The surface that the binder covers is a mostly greasy patch with polar and charged residues around it. It belongs to deoxyribose-phosphate aldolase from Corynebacterium poyangense, an enzyme that reversibly splits deoxyribose 5-phosphate into two smaller molecules; the chain used here may be one domain of it. The binder is a nanobody, a single antibody domain that reaches its target mainly through three loops, CDR1, CDR2 and CDR3. Structures and binding effects alike are computed here, not measured in a laboratory. Both chains are numbered sequentially from their first residue, not by an antibody scheme.

Target sequence: MSQFPTAFTHPEACREDLKNVLDAHLSELISSPSPQLWVPPDLLPVTAQAQESGLVPGSFAGFPHGHHDTLVKAAEARLAVQHGAGAIAVVLPPDLRQDPNAALSELVMLREAVPQPVRLSLLLTGTGSGSQELLRMSARAGVDSVILQVEHAQPPTLELKVLQETALGLELFAPLSQALEVSSWPNVQRCWWQSD
Starting binder sequence: QVQLVEYGGGSVQAGGYLRLSCVASGSNRIILVMGWYRQAPGKERELVASITIRRTTNYADSVKGRFTISRDNAKNTVYLQMNSLKPEDTAVYYCAAILFSPSREPYWGQGTQVTVSS

Here is the predicted structure of the unmutated complex.
């Protein structure tokens, strides 16, 4: 049924959706590298028992649009880690994506709020990848990866070359219906599946 | 380890039909997506059709309305009904599958030749 998302990005995702995935697939999830799934911060308590079995979830700060004060995102991330998140994906609003120095300042603040070994990812929503300078600033801030939220089966563009120059990983949130297409994209390290 | 075996390839005249099948064996893991790629000589491999475990389908524009993908989850088998075949459909057709895992790497079959004569 709706038991297969590993990135709970749909606005209507609820506790029962997450519980159904955990009930059906916990053993497969915990046999995979962490984070095994991504959940909104308010759903993290649903994963508490699964965490005792070895699940390490990821969660979000500022999702989906990034129009939150930096301190609000930092508090959201910190609380998610307190609920057992081992990875945080941060969304930047459009103005910060277009201002790499301001983006660096916010990302440094997020990195300080959730220190290593918590993984920190920049989540890029919409149609594009980030600029070369944004990706370089993200690496300087200590971001571990970029996650692209895929809407169309179009490969990432020139920004892949910047990822190869840095320590940044490239990861995807993708609709399951696009899974075979995106699996052929170069340099992608990980995928998590969204509801269609 | 999953093995994918394709059946049903062959030669037909333009306007004809073929039905491909692909059986996945050797895995207890849930198969989230199954589908078909094709590669004609000198061309890049392209997605033809895919079907999720929930039976959501995706088709290349070039085959919409002519090809139908379906699956039998109990048998871990995917089918491709190919109608109104054209010479341009001539290619090696590969079965592909993605298991329940964060890993994005699909499993591939060996491929089966489809030849459509004028």

On the target, F4 and T6 lie in a loop near the start of the chain, and H25, E28 and L29 lie on a helix. L176, S177, A179 and L180 form a second helical stretch, with S183 and C191 further along. In the starting model, the binder's F100 in CDR3 reaches F4, T6, H25, E28 and L29, while V33, Y37, L47 and I98 gather around L180. The starting design is the first current lead.

Does the T52W variant, with its edit in CDR2, bind the target better or worse than the current lead?

Result: Worse, by prediction. In the lead, T52 rests against the target's L176 and S177. With tryptophan there, the model no longer places the side chain clearly. A likely reason is size: the large ring may not fit where a small threonine does. The lead stays as it is.

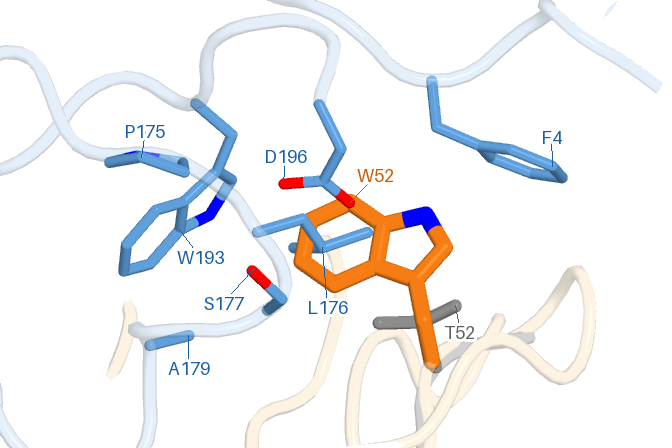
Close-up of T52W near the target's L176, S177 and W193, with the old side chain gray, the new one orange and the target's residues blue. Only one of the repeated predictions is pictured each time, with dashes for its possible hydrogen bonds; the text follows the consensus of the predictions, so the two can differ.

Is complex formation with the target favoured or disfavoured by S101G, an edit in CDR3?

Result: Favoured, according to the model. The contacts don't explain why: both the serine and the glycine only graze the target's W193. Elsewhere, the binder's S50 gains a contact with L180 while A96 loses one. The S101G variant becomes the current lead.

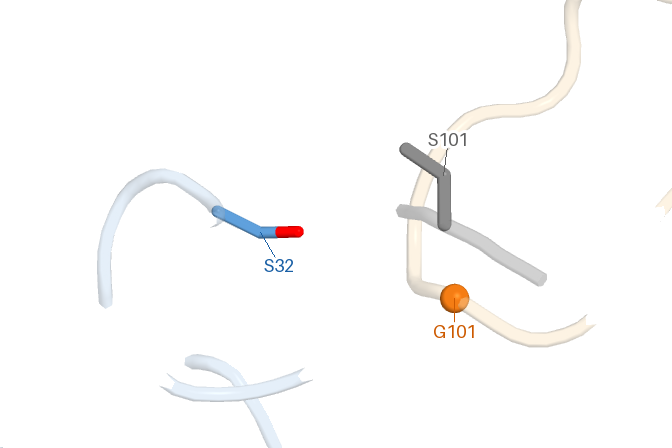
Close-up of S101G, with the target's S32 drawn.

Is the variant that combines R29G in CDR1 with G101D in CDR3 expected to keep, gain or lose binding to the target?

Result: Likely to lose binding, by a large margin. In the lead, R29 lies at the edge of the target's E28 and G101 touches W193 lightly; neither new residue is placed with confidence. R29G removes a positive charge near an acidic residue, which may hurt, but the two edits can't be separated here. The lead is unchanged.

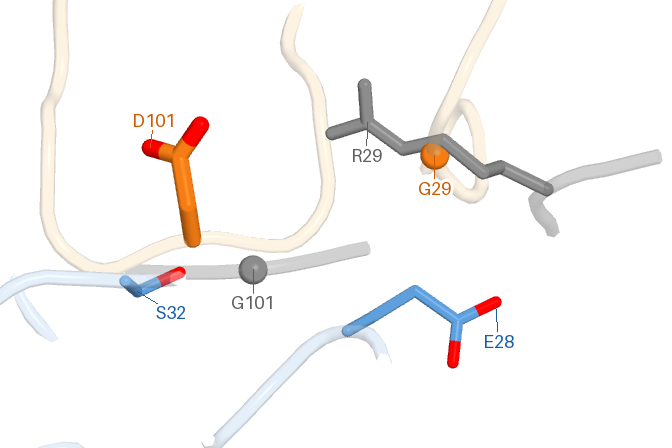
Close-up of G101D and R29G, with the target's E28 and S32 drawn.

Does the R54G variant, with its edit in CDR2, bind the target better or worse than the current lead?

Result: Neither; predicted binding looks about equal. The R54 side chain hydrogen-bonds to the backbone of the target's M1 and also touches Q3. Glycine keeps only a faint contact with M1, and S50 loses L180. The arginine's contacts therefore seem to add little on balance. The edit is not carried forward.

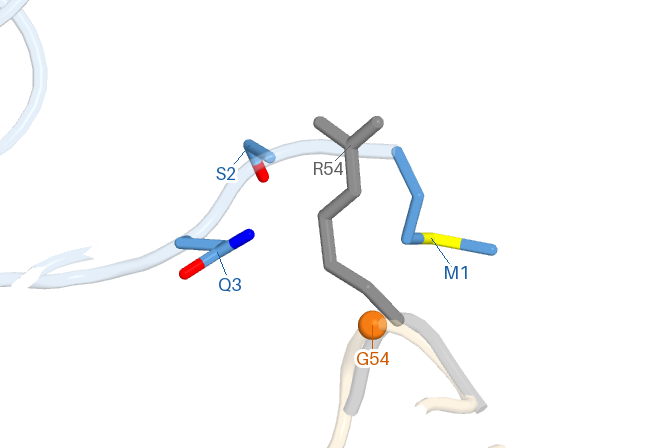
Close-up of R54G, with the target's M1, S2 and Q3 drawn.

Is complex formation with the target favoured or disfavoured by T52V in CDR2?

Result: Strongly disfavoured, in the model's estimate. T52 sits against L176 and S177, and the valine that replaces it has no reliable placement. Valine is close to threonine in size, so bulk is a poor explanation here. The edit does remove a polar hydroxyl, which may matter beside S177. The lead stands.

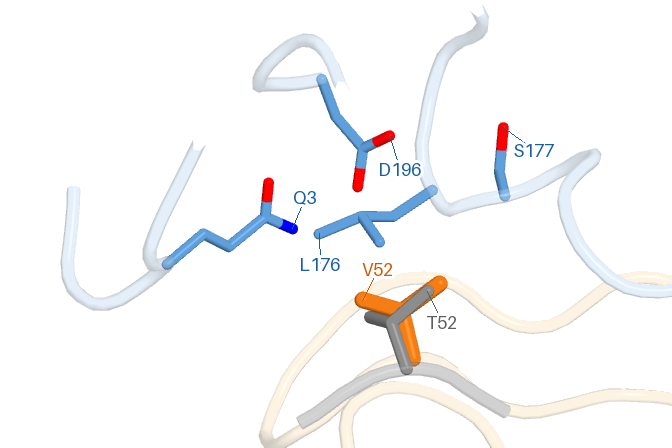
Close-up of T52V, with the target's Q3, L176, S177 and D196 drawn.

Is the variant with L32V in CDR1 and R104M in CDR3 expected to keep, gain or lose binding to the target?

Result: Likely to lose binding. The shorter valine still meets the target's L176 but no longer reaches F4. R104 loses its side-chain hydrogen bonds to the backbone of V182, S183, W185 and V188, although methionine still touches V182, S183, V188, C191 and W193. Either edit could carry the cost, and the pair doesn't show which. The lead remains.

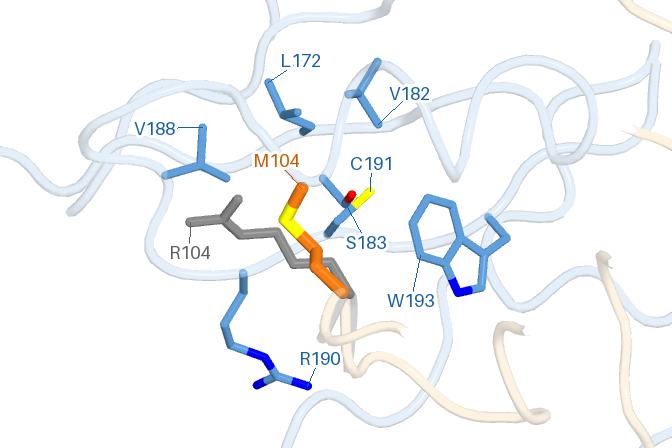
Close-up of R104M, with the target's V182, S183, V188, C191 and W193 among the residues drawn.

Does the P102G variant, with its edit in CDR3, bind the target better or worse than the current lead?

Result: Neither; the prediction puts the two about level. P102 touches the target's S32 and R190, and glycine has no lasting contact of its own. The backbone of neighbouring G101 gains a hydrogen bond to S32, while R104 loses its contact with W193. The new bond may offset some of the loss. The edit is not carried forward.

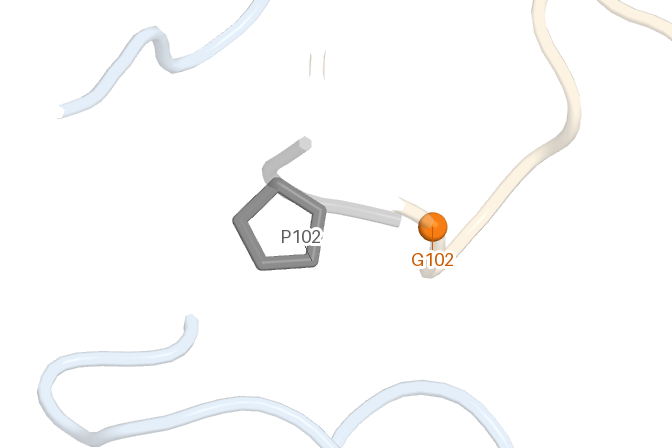
Close-up of P102G, where no target residue is close enough to be drawn.

Is complex formation with the target favoured or disfavoured by V33M in CDR1 together with F100H in CDR3?

Result: Strongly disfavoured, as computed. V33 lies against L176 and L180, and F100 touches F4, T6, H25, E28 and L29. Neither replacement settles into a trustworthy position. Histidine is more polar than phenylalanine and may suit the greasy part of this pocket less well, but V33M could be just as responsible. The lead holds.

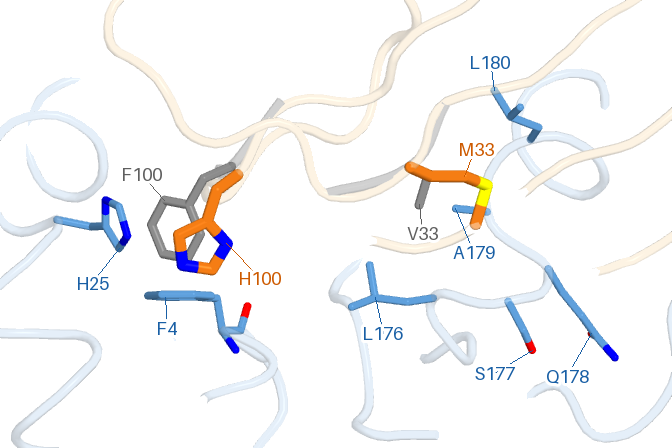
Close-up of F100H and V33M, with the target's F4, H25, L176, A179 and L180 among the residues drawn.

Is the T52I variant, with its edit in CDR2, expected to keep, gain or lose binding to the target?

Result: Likely to lose binding, and heavily. Threonine's contacts with L176 and S177 give way to an isoleucine whose position the model can't fix. Like valine, isoleucine lacks the hydroxyl, so the loss of polarity is again a plausible reason. The lead is kept.

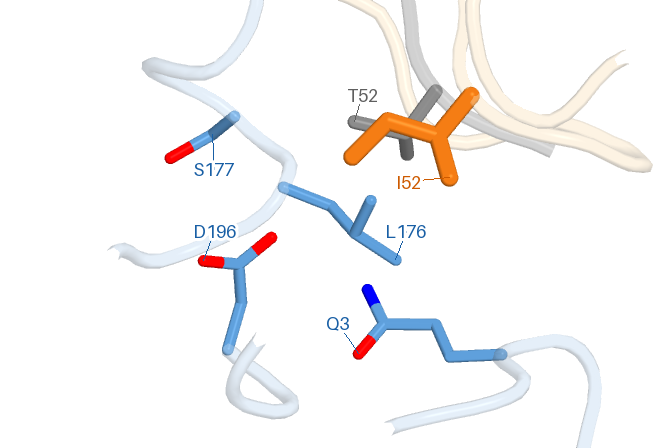
Close-up of T52I, with the target's Q3, L176, S177 and D196 drawn.

Does the variant with N28T in CDR1 and R104P in CDR3 bind the target better or worse than the current lead?

Result: Better, by prediction. On contacts alone this is surprising. R104 gives up its hydrogen bonds to the target's backbone and most of its other contacts, and proline keeps only C191. T28 now grazes E28, where N28 has no steady contact. T56 gains S177 and A96 gains L180, but these small additions don't clearly account for the improvement, and the edits can't be credited separately. Both are carried into the new current lead.

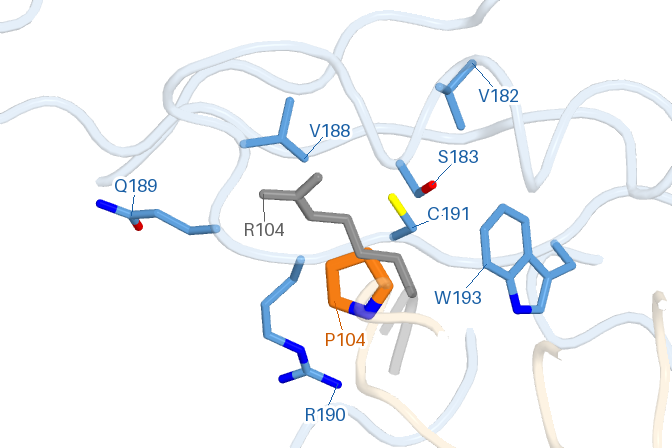
Close-up of R104P, with the target's V182, S183, V188, C191 and W193 among the residues drawn.

Is complex formation with the target favoured or disfavoured by I98Y in CDR3?

Result: Strongly disfavoured, the model suggests. I98 touches A179, L180 and W193, a largely greasy group. Tyrosine is bulkier and carries a polar hydroxyl, and the model finds no dependable place for it. Either property may be at fault. The lead stays.

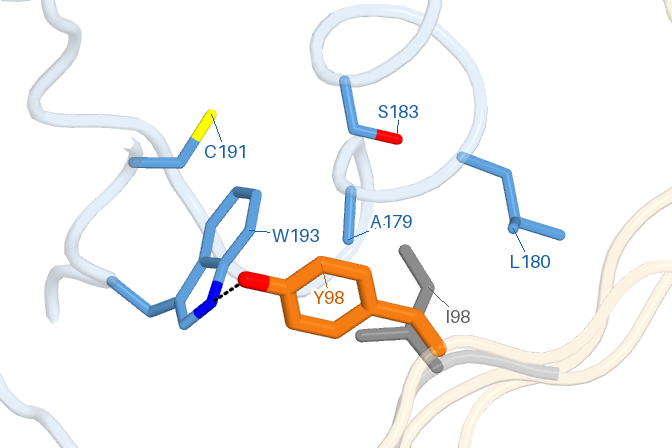
Close-up of I98Y, with the target's A179, L180, S183, C191 and W193 drawn.

Is the I30S variant, with its edit in CDR1, expected to keep, gain or lose binding to the target?

Result: Likely to gain binding. I30 touches F4 and H25, while the smaller serine only brushes H25. Other contacts shift: R54 swaps Q3 for F4, the N58 side chain forms a hydrogen bond to the backbone of S177, and S50 and A96 both lose L180. A small polar residue may suit the surroundings of H25 better than a greasy one. The edit is carried into the new current lead.

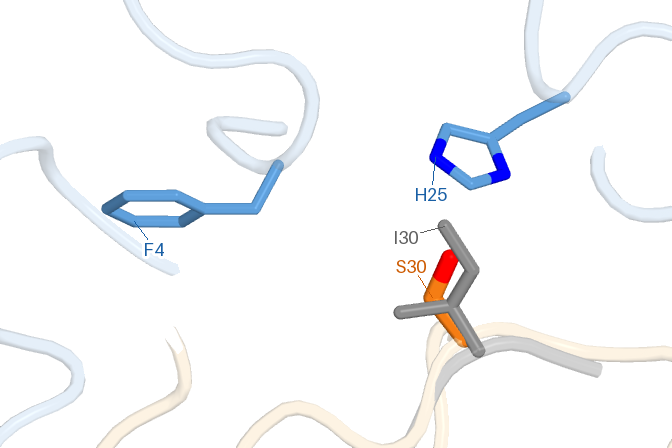
Close-up of I30S, with the target's F4 and H25 drawn.

Does the variant with T52L and R54A, both in CDR2, bind the target better or worse than the current lead?

Result: Far worse, by prediction. L52 keeps the contacts with L176 and S177, so lost contact at that position is not the explanation. A54 gives up S2 and F4 for a slight touch on M1. In CDR1, R29 loses E28 and L32 loses F4. Leucine again lacks threonine's hydroxyl, but the share of each edit is unknown. The lead is unchanged.

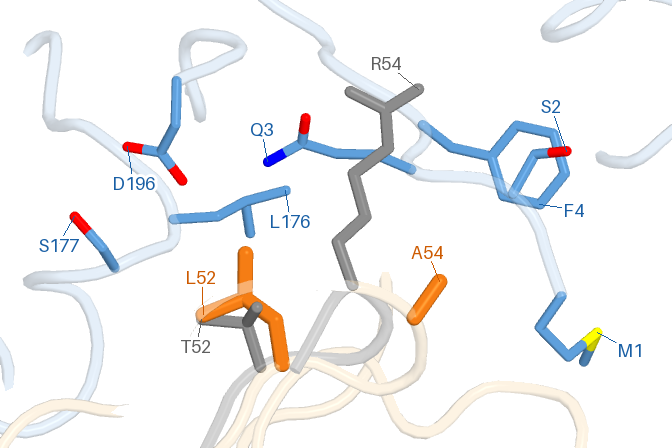
Close-up of T52L and R54A, with the target's M1, S2, F4, L176 and S177 among the residues drawn.

Is complex formation with the target favoured or disfavoured by R29W in CDR1?

Result: Disfavoured, in the computed ranking. R29 rests against E28, and tryptophan makes only marginal contact there. The N58 hydrogen bond to the backbone of S177 also disappears. The likely reason is charge: arginine is positive and E28 negative, whereas tryptophan is neutral. The lead remains in place.

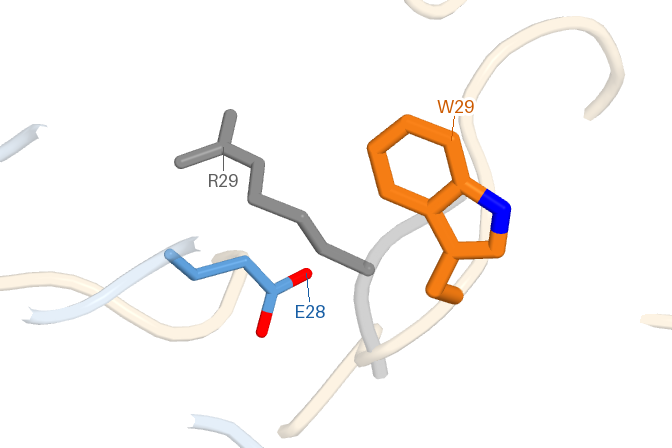
Close-up of R29W, with the target's E28 drawn.

Is the variant with R54G and N58T, both in CDR2, expected to keep, gain or lose binding to the target?

Result: Likely to gain binding. G54 gives up S2 and F4 and merely skims Q3. T58 trades the hydrogen bond to the backbone of S177 for direct contact with that residue. S30 gains contact with F4 and a hydrogen bond to H25, and P104 gains W193. R54G alone is about neutral in an earlier lead, which hints that N58T matters more, though the background has since changed. Both edits enter the new current lead.

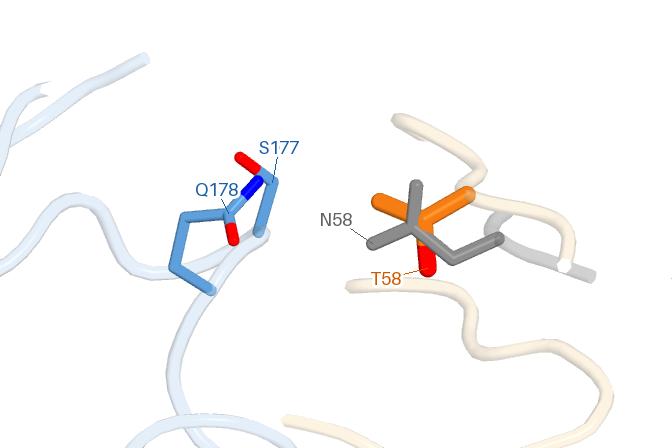
Close-up of N58T, with the target's S177 and Q178 drawn.

Does the G35A variant, with its edit in CDR1, bind the target better or worse than the current lead?

Result: Worse, by prediction, even though A35 makes fuller contact with L180 than glycine does. The Y37 side chain loses its hydrogen bond to the backbone of L180, and R29 loses its contact with E28. S30 exchanges its bond to H25 for bonds to E28, and P104 adds S183. The extra methyl group may be too much in a tight spot. The lead stands.

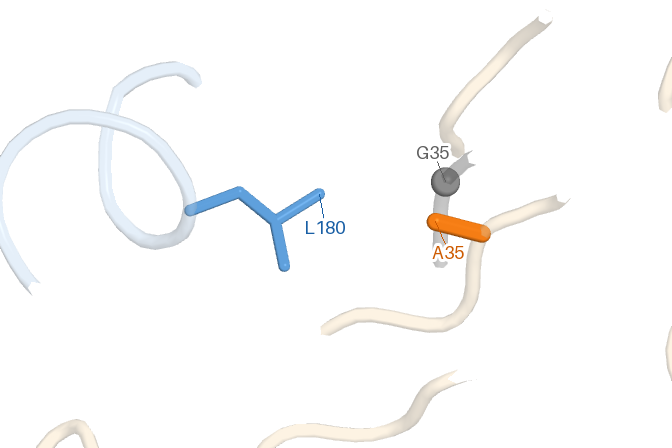
Close-up of G35A, with the target's L180 drawn.

Is complex formation with the target favoured or disfavoured by G35P in CDR1 together with S50G in CDR2?

Result: Strongly disfavoured, as modelled. G35 lightly touches L180, and S50 does the same with S177 and L180. Neither replacement is placed reliably. Proline is larger than glycine, so crowding at position 35 is a reasonable suspicion, but S50G may contribute. The lead is kept.

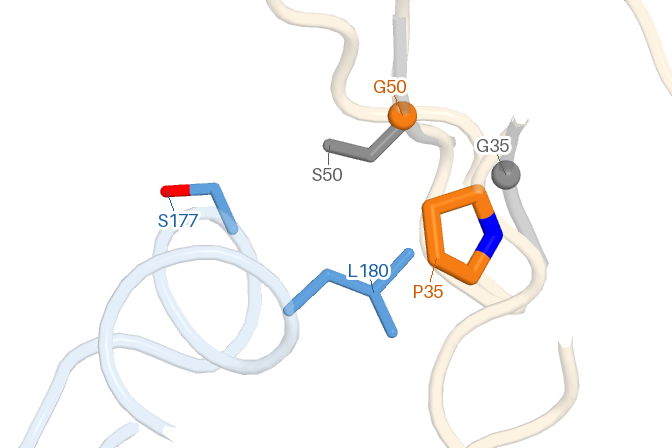
Close-up of S50G and G35P, with the target's S177 and L180 drawn.

Is the variant with G35L in CDR1 and G54D in CDR2 expected to keep, gain or lose binding to the target?

Result: Likely to lose binding, by a wide margin. G35 makes slight contact with L180 and G54 with Q3, and the model is unsure where either new side chain goes. Leucine adds still more bulk at position 35, while aspartate brings a negative charge to position 54. The effects can't be divided between them. The lead does not change.

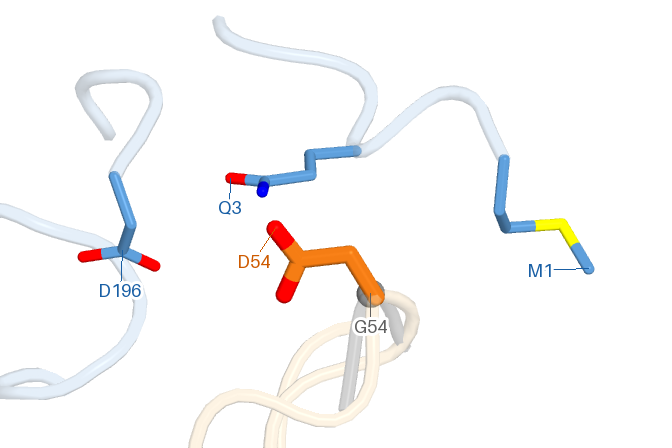
Close-up of G54D, with the target's M1, Q3 and D196 drawn.

Which design is the overall best, then? It is the variant that adds R54G and N58T, and it also carries S101G, N28T, R104P and I30S. It is predicted to bind far better than the starting design, and its modelled interface is confident. Whether it binds in reality is unknown.

Final binder sequence: QVQLVEYGGGSVQAGGYLRLSCVASGSTRSILVMGWYRQAPGKERELVASITIGRTTTYADSVKGRFTISRDNAKNTVYLQMNSLKPEDTAVYYCAAILFGPSPEPYWGQGTQVTVSS

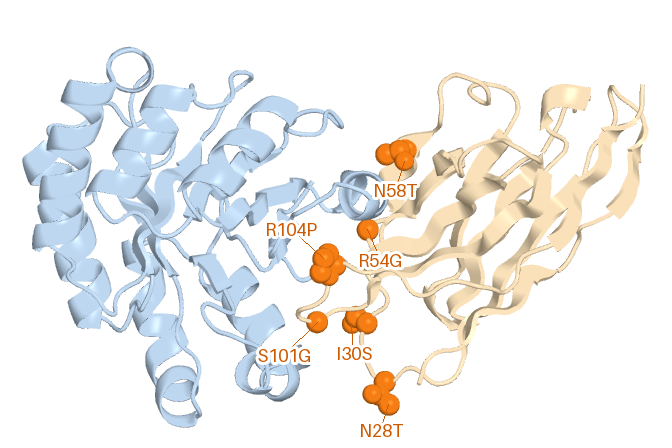
The whole final complex, with the target pale blue, the binder pale orange and the side chains that differ from the start shown as orange spheres.

What does this target want from a binder? The predictions favor a greasy core that meets L176, A179 and L180. V33, L47 and I98 supply it in the final model, and the Y37 side chain adds a hydrogen bond to the backbone of L180. I98 is best left alone, since tyrosine there is predicted to be far worse. F100 has the widest reach, touching F4, T6, V21, H25, E28 and L29. An aromatic side chain looks suitable there, although its only replacement is tried together with V33M.

Around that core, small and polar residues do well. T52 should stay: tryptophan, valine and isoleucine each lose alone, and leucine loses alongside R54A. The loss of the hydroxyl is common to all four. S30 suits the area around F4 and H25, and T58 sits well against S177, though its benefit is not isolated. Near E28 the predictions favor a positive charge, and R29 forms a salt bridge with it in the final model.

Some positions call for little side chain or none. G35 should remain glycine, because even alanine costs predicted binding and the larger replacements, each tested with a partner, fare far worse. G101 improves on serine. Position 54 tolerates glycine, so a long arginine is not needed there.

The last lesson is not to count contacts too literally. R104 makes many, yet the variant that replaces it with proline, alongside N28T, is predicted to be better, while methionine there, alongside L32V, is predicted to be worse. What the predictions favor is a fitting greasy center, a positive charge facing E28, and no added bulk at G35 or T52.